Designing a nanobody against a bacterial dehydratase

An arginine on one strand of the target stood out in this site, because the starting binder surrounded it with residues from its framework and its CDR loops. The target was a (3R)-hydroxymyristoyl-ACP dehydratase from Burkholderiales genera incertae sedis, possibly a single domain of it, and the binder was a 118-residue nanobody. Nothing here was measured: the structures and all effects on binding came from computational prediction.

Target sequence: MKTEAPIPAYRADHPAFDGHFPGNPIVPGVLLLDAAVHAACGDTPLRIDSAKFLGVVRPDEPLTLQLTQRGERQDFALAQGERAVAAGTFAPLPAAPSST

Starting binder: QVQLVESGGGLVQAGGSLRLSCAASRSLSNILVMGWYRQAPGKQRELVADIVDSGSTSYADSVKGRFTIARDNAKNTAYLQMNSLKPEDTAVYYCNALIVTPRGTDLWGQGTQVTVSS

Here is the predicted structure of the unmutated complex.
Amino acid sequence: MKTEAPIPAYRADHPAFDGHFPGNPIVPGVLLLDAAVHAACGDTPLRIDSAKFLGVVRPDEPLTLQLTQRGERQDFALAQGERAVAAGTFAPLPAAPSST
Amino acid sequence: QVQLVESGGGLVQAGGSLRLSCAASRSLSNILVMGWYRQAPGKQRELVADIVDSGSTSYADSVKGRFTIARDNAKNTAYLQMNSLKPEDTAVYYCNALIVTPRGTDLWGQGTQVTVSS
């Protein structure tokens, strides 16, 4: 039901920090979501029903991802030690005709 | 210590309705998901319905069209409207809340009995 996965630290020389932000590197929230989605389903498409960004993630700090299956949905929590940095819920993508 | 408190269970005839409520014993600002599970004698606990803080809902196939879940985020309260009840709906109904913590903490209520007589 619950699984835990390590998320490798973003190295200080990661290109995502170019321009984000000079002198104050912060991991963009979209990279955190991308890491959580990839861990939850690999290449299977998911819908994000909720996402909250609760804390700043800096270079060279690894994260822990918790995934909890709840029916057809998955809940995720990203943490840096005992500090929650993101949380939310994924749902399966609806059947094809709604792709427009 | 925070607890979930269920209310609204009881005995009802088939075809009737009940409305379950679940509230945290004190205010919480970080509930991601609230939901209802049920367990009938000799069966495993099953998810009935859940609702995310965004308002997105999910239902078990066996209750779709008959049950409606709602939540009041300001009151940390969830409601389960159960219509067109069947004897198969007889179970102990448990409220659950997923709290945003580093490890994702679940809170559970003590359960409320719902009995649907023919």

Residues were numbered sequentially along each chain, without an antibody scheme. The arginine was target Arg70, contacted by binder Val33, Tyr37, Leu47, Asp50, Asn96 and Asp106. The binder's CDR2 lay against target Asp49, Ser50, Lys52, Arg73 and Thr89, while its CDR3 reached target Lys2, Asp75, Glu82 and Ala87. Each design edited the running best, initially this starting binder, and was compared with it.

In the Arg103 to Trp variant, the predicted interaction with the target was weakened. This CDR3 arginine had hydrogen-bonded through its backbone to target Lys2. Tryptophan has the same backbone, so its bulk or lack of charge may have been responsible, but no reliable pose emerged to show which.

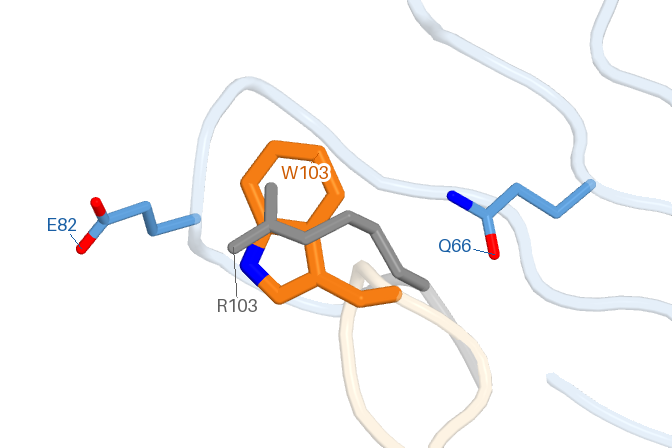
Binder Arg103 to Trp with target Gln66 and Glu82, the old side chain in gray, the new one in orange and target residues in blue. In every panel, a dashed line is a polar contact in that particular model; the text follows the consensus of the predictions, so the two can differ.

Predicted binding after Pro102 to Lys, also in CDR3, was about the same. The proline had rested on target Glu82. Lysine only grazed Glu82 and Ala84, forming no salt bridge despite its charge, while binder Val100 gained contact with target Leu54. The starting binder remained the running best.

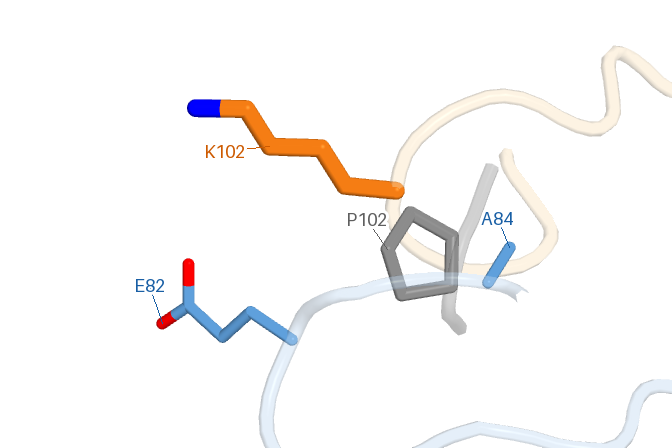
Binder Pro102 to Lys with target Glu82 and Ala84, the old binder laid onto the new pose.

The Ser56 to His variant's modelled grip on the target was tighter than before. In CDR2, the serine had hydrogen-bonded to target Asp49 and Arg73. Histidine gave up those bonds but still lay against Asp49, and binder Leu47 and Asp50 lost their packing with target Arg70. A ring may cover Asp49 better, though the contacts alone did not explain the gain. His56 was carried forward.

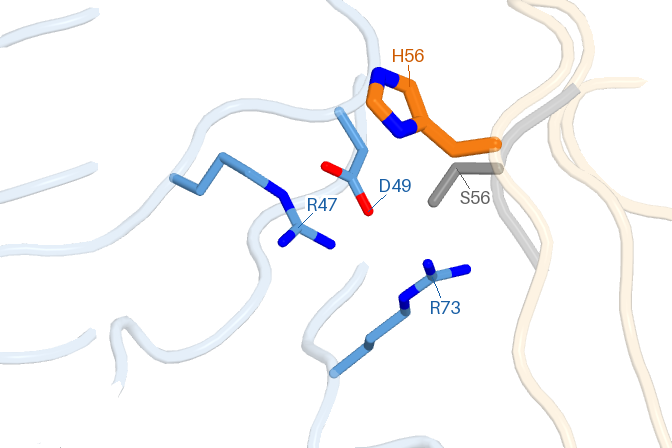
Binder Ser56 to His with target Arg47, Asp49 and Arg73.

With Gly104 to Tyr, the binder's predicted hold on the target loosened sharply. The CDR3 glycine had made a backbone hydrogen bond to target Lys2, and the variant could not be placed with confidence. A large, rigid aromatic side chain perhaps did not fit there.

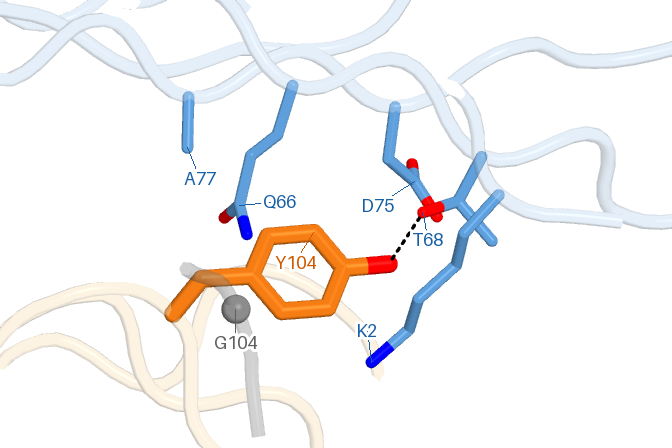
Binder Gly104 to Tyr with target Lys2, Gln66, Thr68, Asp75 and Ala77.

The Leu32 to Ser variant was scored against the running best, and its predicted binding was judged far worse. The CDR1 leucine had sat on target Gly88, and no dependable pose remained. Glycine leaves a strand's surface open for a partner's side chain, and small, polar serine probably could not cover it.

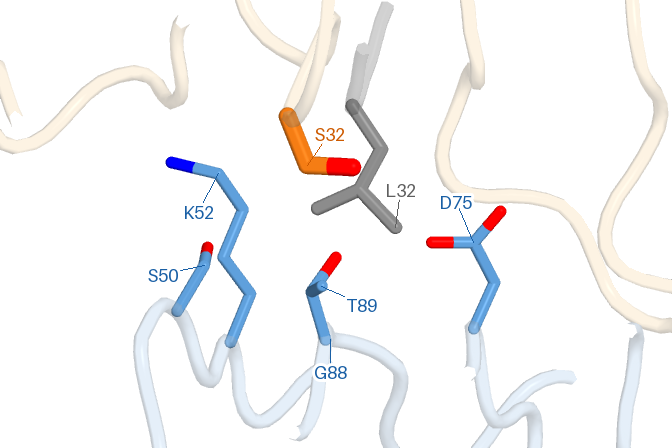
Binder Leu32 to Ser with target Ser50, Lys52, Asp75, Gly88 and Thr89.

In the variant combining Asp53 to Ala with Ser58 to Ala, both in CDR2, the computed interaction was greatly weakened. Asp53 had made a hydrogen bond to target Ser50 and a salt bridge to Lys52, whereas Ser58 had only brushed Arg73. The new pose was uncertain. Losing the aspartate seemed the likelier cause, but the edits were not separated.

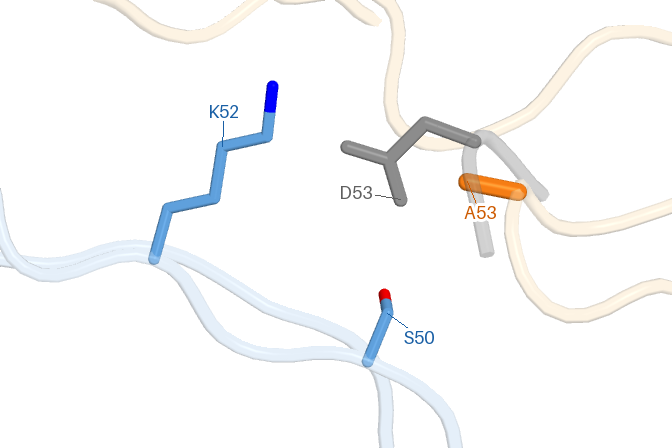
Binder Asp53 to Ala with target Ser50 and Lys52.

Expected binding after Pro102 to Phe was much weaker. In place of proline's contact with target Glu82, the ring lay against Thr64, Gln66 and Ala79, and binder Gly104 lost its backbone bond to target Lys2. In this version of CDR3, accommodating the ring apparently disturbed the loop.

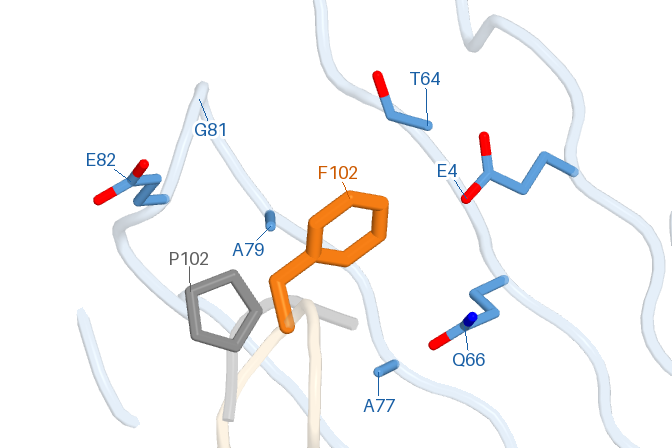
Binder Pro102 to Phe with target Glu4, Thr64, Gln66, Ala77, Ala79, Gly81 and Glu82.

The His56 to Tyr variant's predicted grip was no tighter or looser than before. Tyrosine kept the contact with target Asp49 and extended to Arg47, while binder Leu32 picked up target Lys52. Either ring seemed to serve, and His56 stayed.

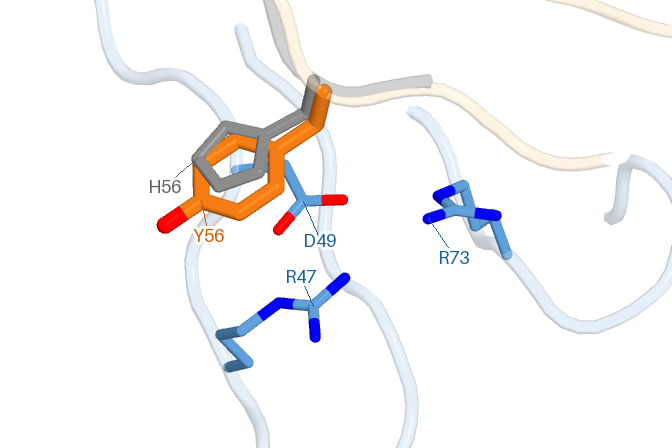
Binder His56 to Tyr with target Arg47, Asp49 and Arg73.

With Ser54 to Tyr and Pro102 to Tyr together, the modelled hold loosened greatly. Ser54 in CDR2 had hydrogen-bonded to the backbone of target Asp49, and Pro102 had leaned on Glu82. Either bulky replacement could have interfered, and the pose was too uncertain to interpret.

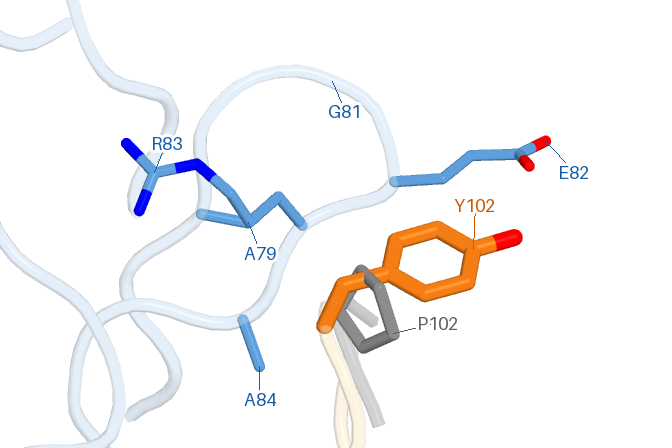
Binder Pro102 to Tyr with target Ala79, Gly81, Glu82, Arg83 and Ala84.

The Arg103 to Tyr variant was compared with the running best, and its computed binding was judged far worse. In the running best, the arginine also lay along target Gln66 and formed a salt bridge with Glu82. Tyrosine kept the backbone bond to Lys2 and hydrogen-bonded to Glu82, but lost the Gln66 contact and the charge pairing. Together with the tryptophan result, this suggested a preference for a flexible, positive side chain.

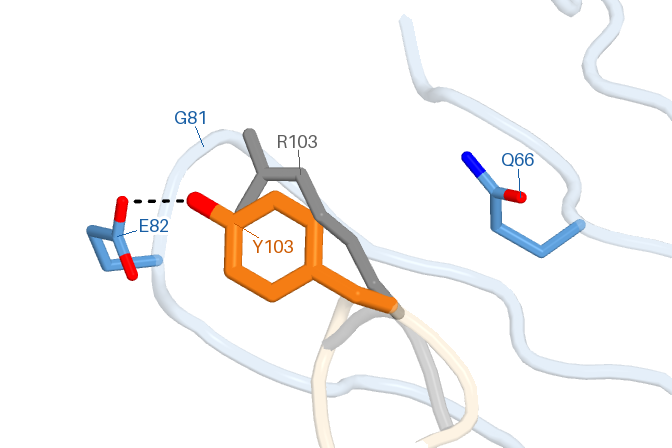
Binder Arg103 to Tyr with target Gln66, Gly81 and Glu82.

In the variant pairing Asp53 to Ser with Thr57 to Ile, the predicted interaction was severely weakened. Serine could not reproduce the salt bridge to target Lys52, and Thr57 in CDR2 had made a backbone bond to target Arg73. No trustworthy pose was found. Both designs lacking Asp53 had now fared badly, although each carried a second edit.

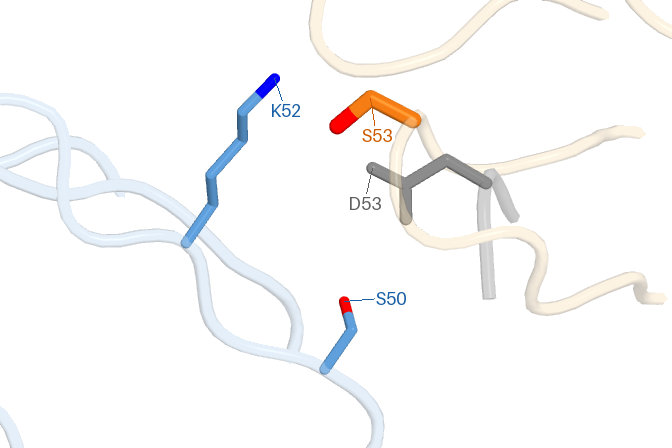
Binder Asp53 to Ser with target Ser50 and Lys52.

Modelled binding after Gly104 to Leu was stronger. Leucine kept the backbone bond to target Lys2, added one to Gln66, and settled against Gln66, Thr68, Asp75, Phe76 and Ala77. Binder Leu32 gained target Asp75, Pro102 gained Ala79, and Arg103 formed a salt bridge with Glu4, while binder Asp50 and Thr57 lost their bonds to target Arg73. Leucine apparently filled a space that glycine left empty and tyrosine could not fit. Leu104 joined His56 in the running best.

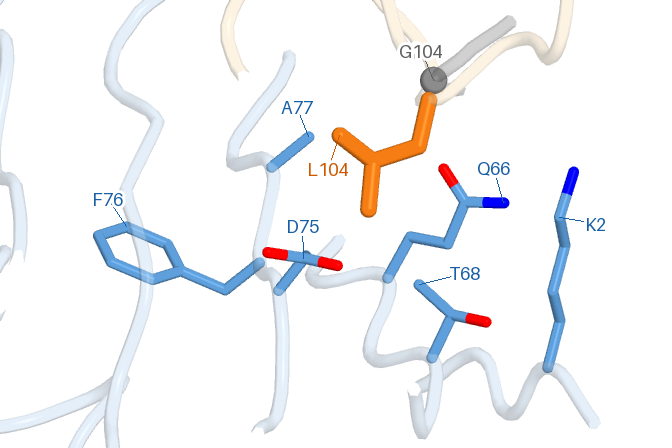
Binder Gly104 to Leu with target Lys2, Gln66, Thr68, Asp75, Phe76 and Ala77.

With Leu32 to Phe and His56 to Ser, the variant's expected grip was looser than before. Phenylalanine stayed on target Gly88 but exchanged Asp75 for Ser50, and serine regained its bonds to Asp49 and Arg73. Binder Val52, Ser54 and Val100 lost their contacts with target Thr89, Asp49 and Ala87, respectively. Undoing the earlier histidine edit may have accounted for the decline, so the effect of phenylalanine remained unclear.

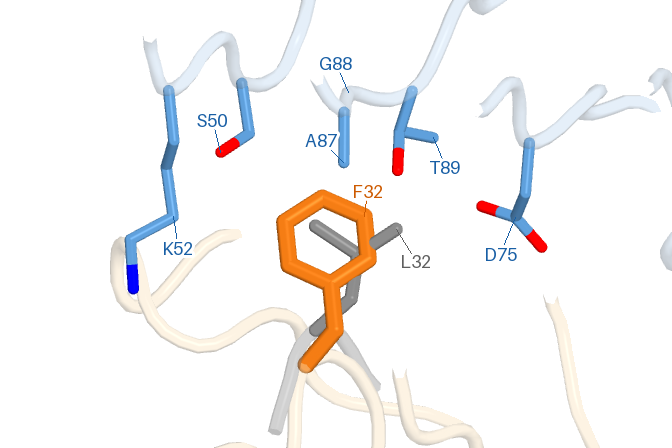
Binder Leu32 to Phe with target Ser50, Lys52, Asp75, Ala87, Gly88 and Thr89.

With Leu98 to Ile in CDR3, the predicted hold was essentially unchanged. Leucine had pressed against target Asp75, whereas isoleucine only skimmed Asp75 and Arg70, and binder Leu104 lost target Thr68. Close packing at position 98 therefore seemed dispensable. The running best was kept.

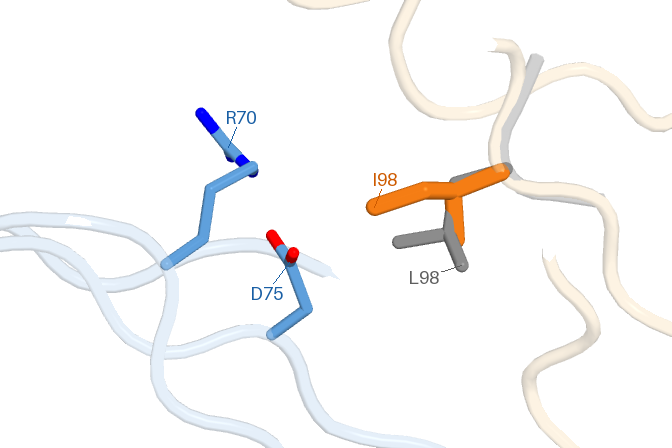
Binder Leu98 to Ile with target Arg70 and Asp75.

The variant with Val52 to Thr and Pro102 to Glu was assessed against the running best, and its predicted binding was judged far worse. In CDR2, residue 52 moved from target Thr89 to Arg73. Proline had by now been lying against target Ala79, Glu82, Arg83 and Ala84, but glutamate made only a backbone bond with Ala84. Other contacts shifted too, including the loss of the bonds from binder Arg103 to target Glu4 and from Leu104 to Gln66. A negative charge near Glu82 may have been unfavorable, though neither edit was tested alone.

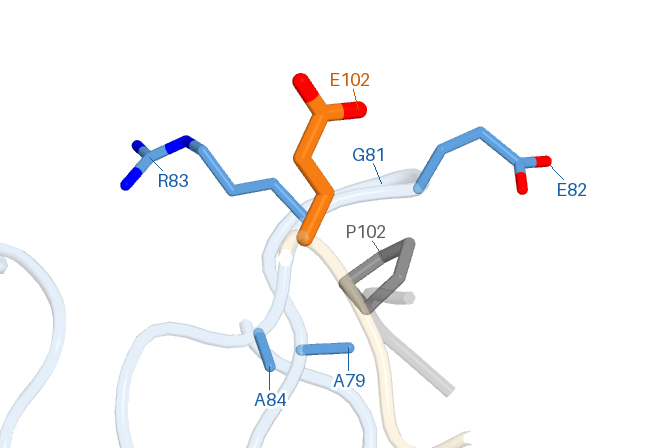
Binder Pro102 to Glu with target Ala79, Gly81, Glu82, Arg83 and Ala84.

In the variant combining Leu98 to Val with Pro102 to Phe, the predicted interaction was strengthened. Valine made only faint contact with target Asp75, phenylalanine rested on Glu82 alone, and binder Leu104 lost target Thr68. These reduced contacts did not explain the gain. Phe102 had been strongly unfavorable beside Leu98 and Gly104, so its effect may depend on the surrounding loop, but neither new edit could be credited individually. Both were carried forward.

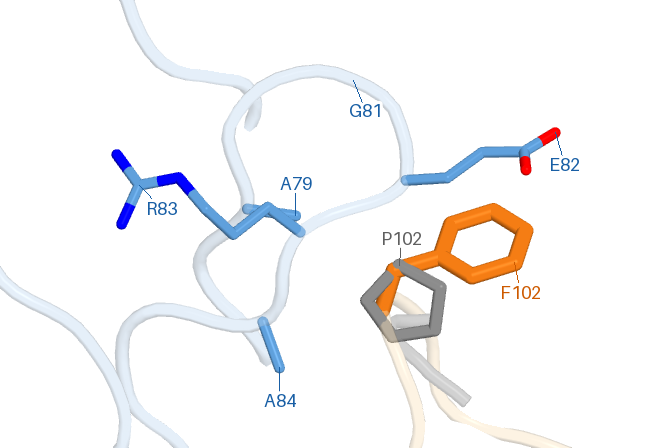
Binder Pro102 to Phe with target Ala79, Gly81, Glu82, Arg83 and Ala84.

That design was the best overall, carrying Ser56 to His, Leu98 to Val, Pro102 to Phe and Gly104 to Leu. It was predicted to bind far better than the starting binder, with moderate confidence in the modelled interface.

Final binder: QVQLVESGGGLVQAGGSLRLSCAASRSLSNILVMGWYRQAPGKQRELVADIVDSGHTSYADSVKGRFTIARDNAKNTAYLQMNSLKPEDTAVYYCNAVIVTFRLTDLWGQGTQVTVSS

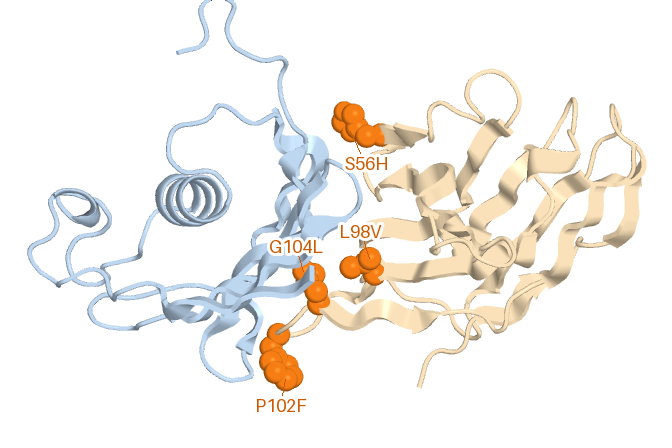
The whole final complex, with the target in pale blue, the binder in pale orange and side chains that differ from the start as orange spheres.

For this target, the predictions favored leucine at binder position 32 to cover target Gly88, a ring such as histidine or tyrosine at 56 against Asp49, and leucine at 104 over Gln66, Asp75, Phe76 and Ala77. They favored keeping arginine at 103 and, less certainly, aspartate at 53 opposite target Ser50 and Lys52. Binder Val33, Leu47 and Asp50 met target Arg70 in the final model, but were never edited. Position 98 tolerated smaller or differently branched aliphatic side chains, and phenylalanine at 102 was favored only alongside Val98 and Leu104. The predictions argued against serine at 32, aromatic rings at 103 and tyrosine at 104, and, from paired edits only, against removing the charge at 53 or placing an acid at 102.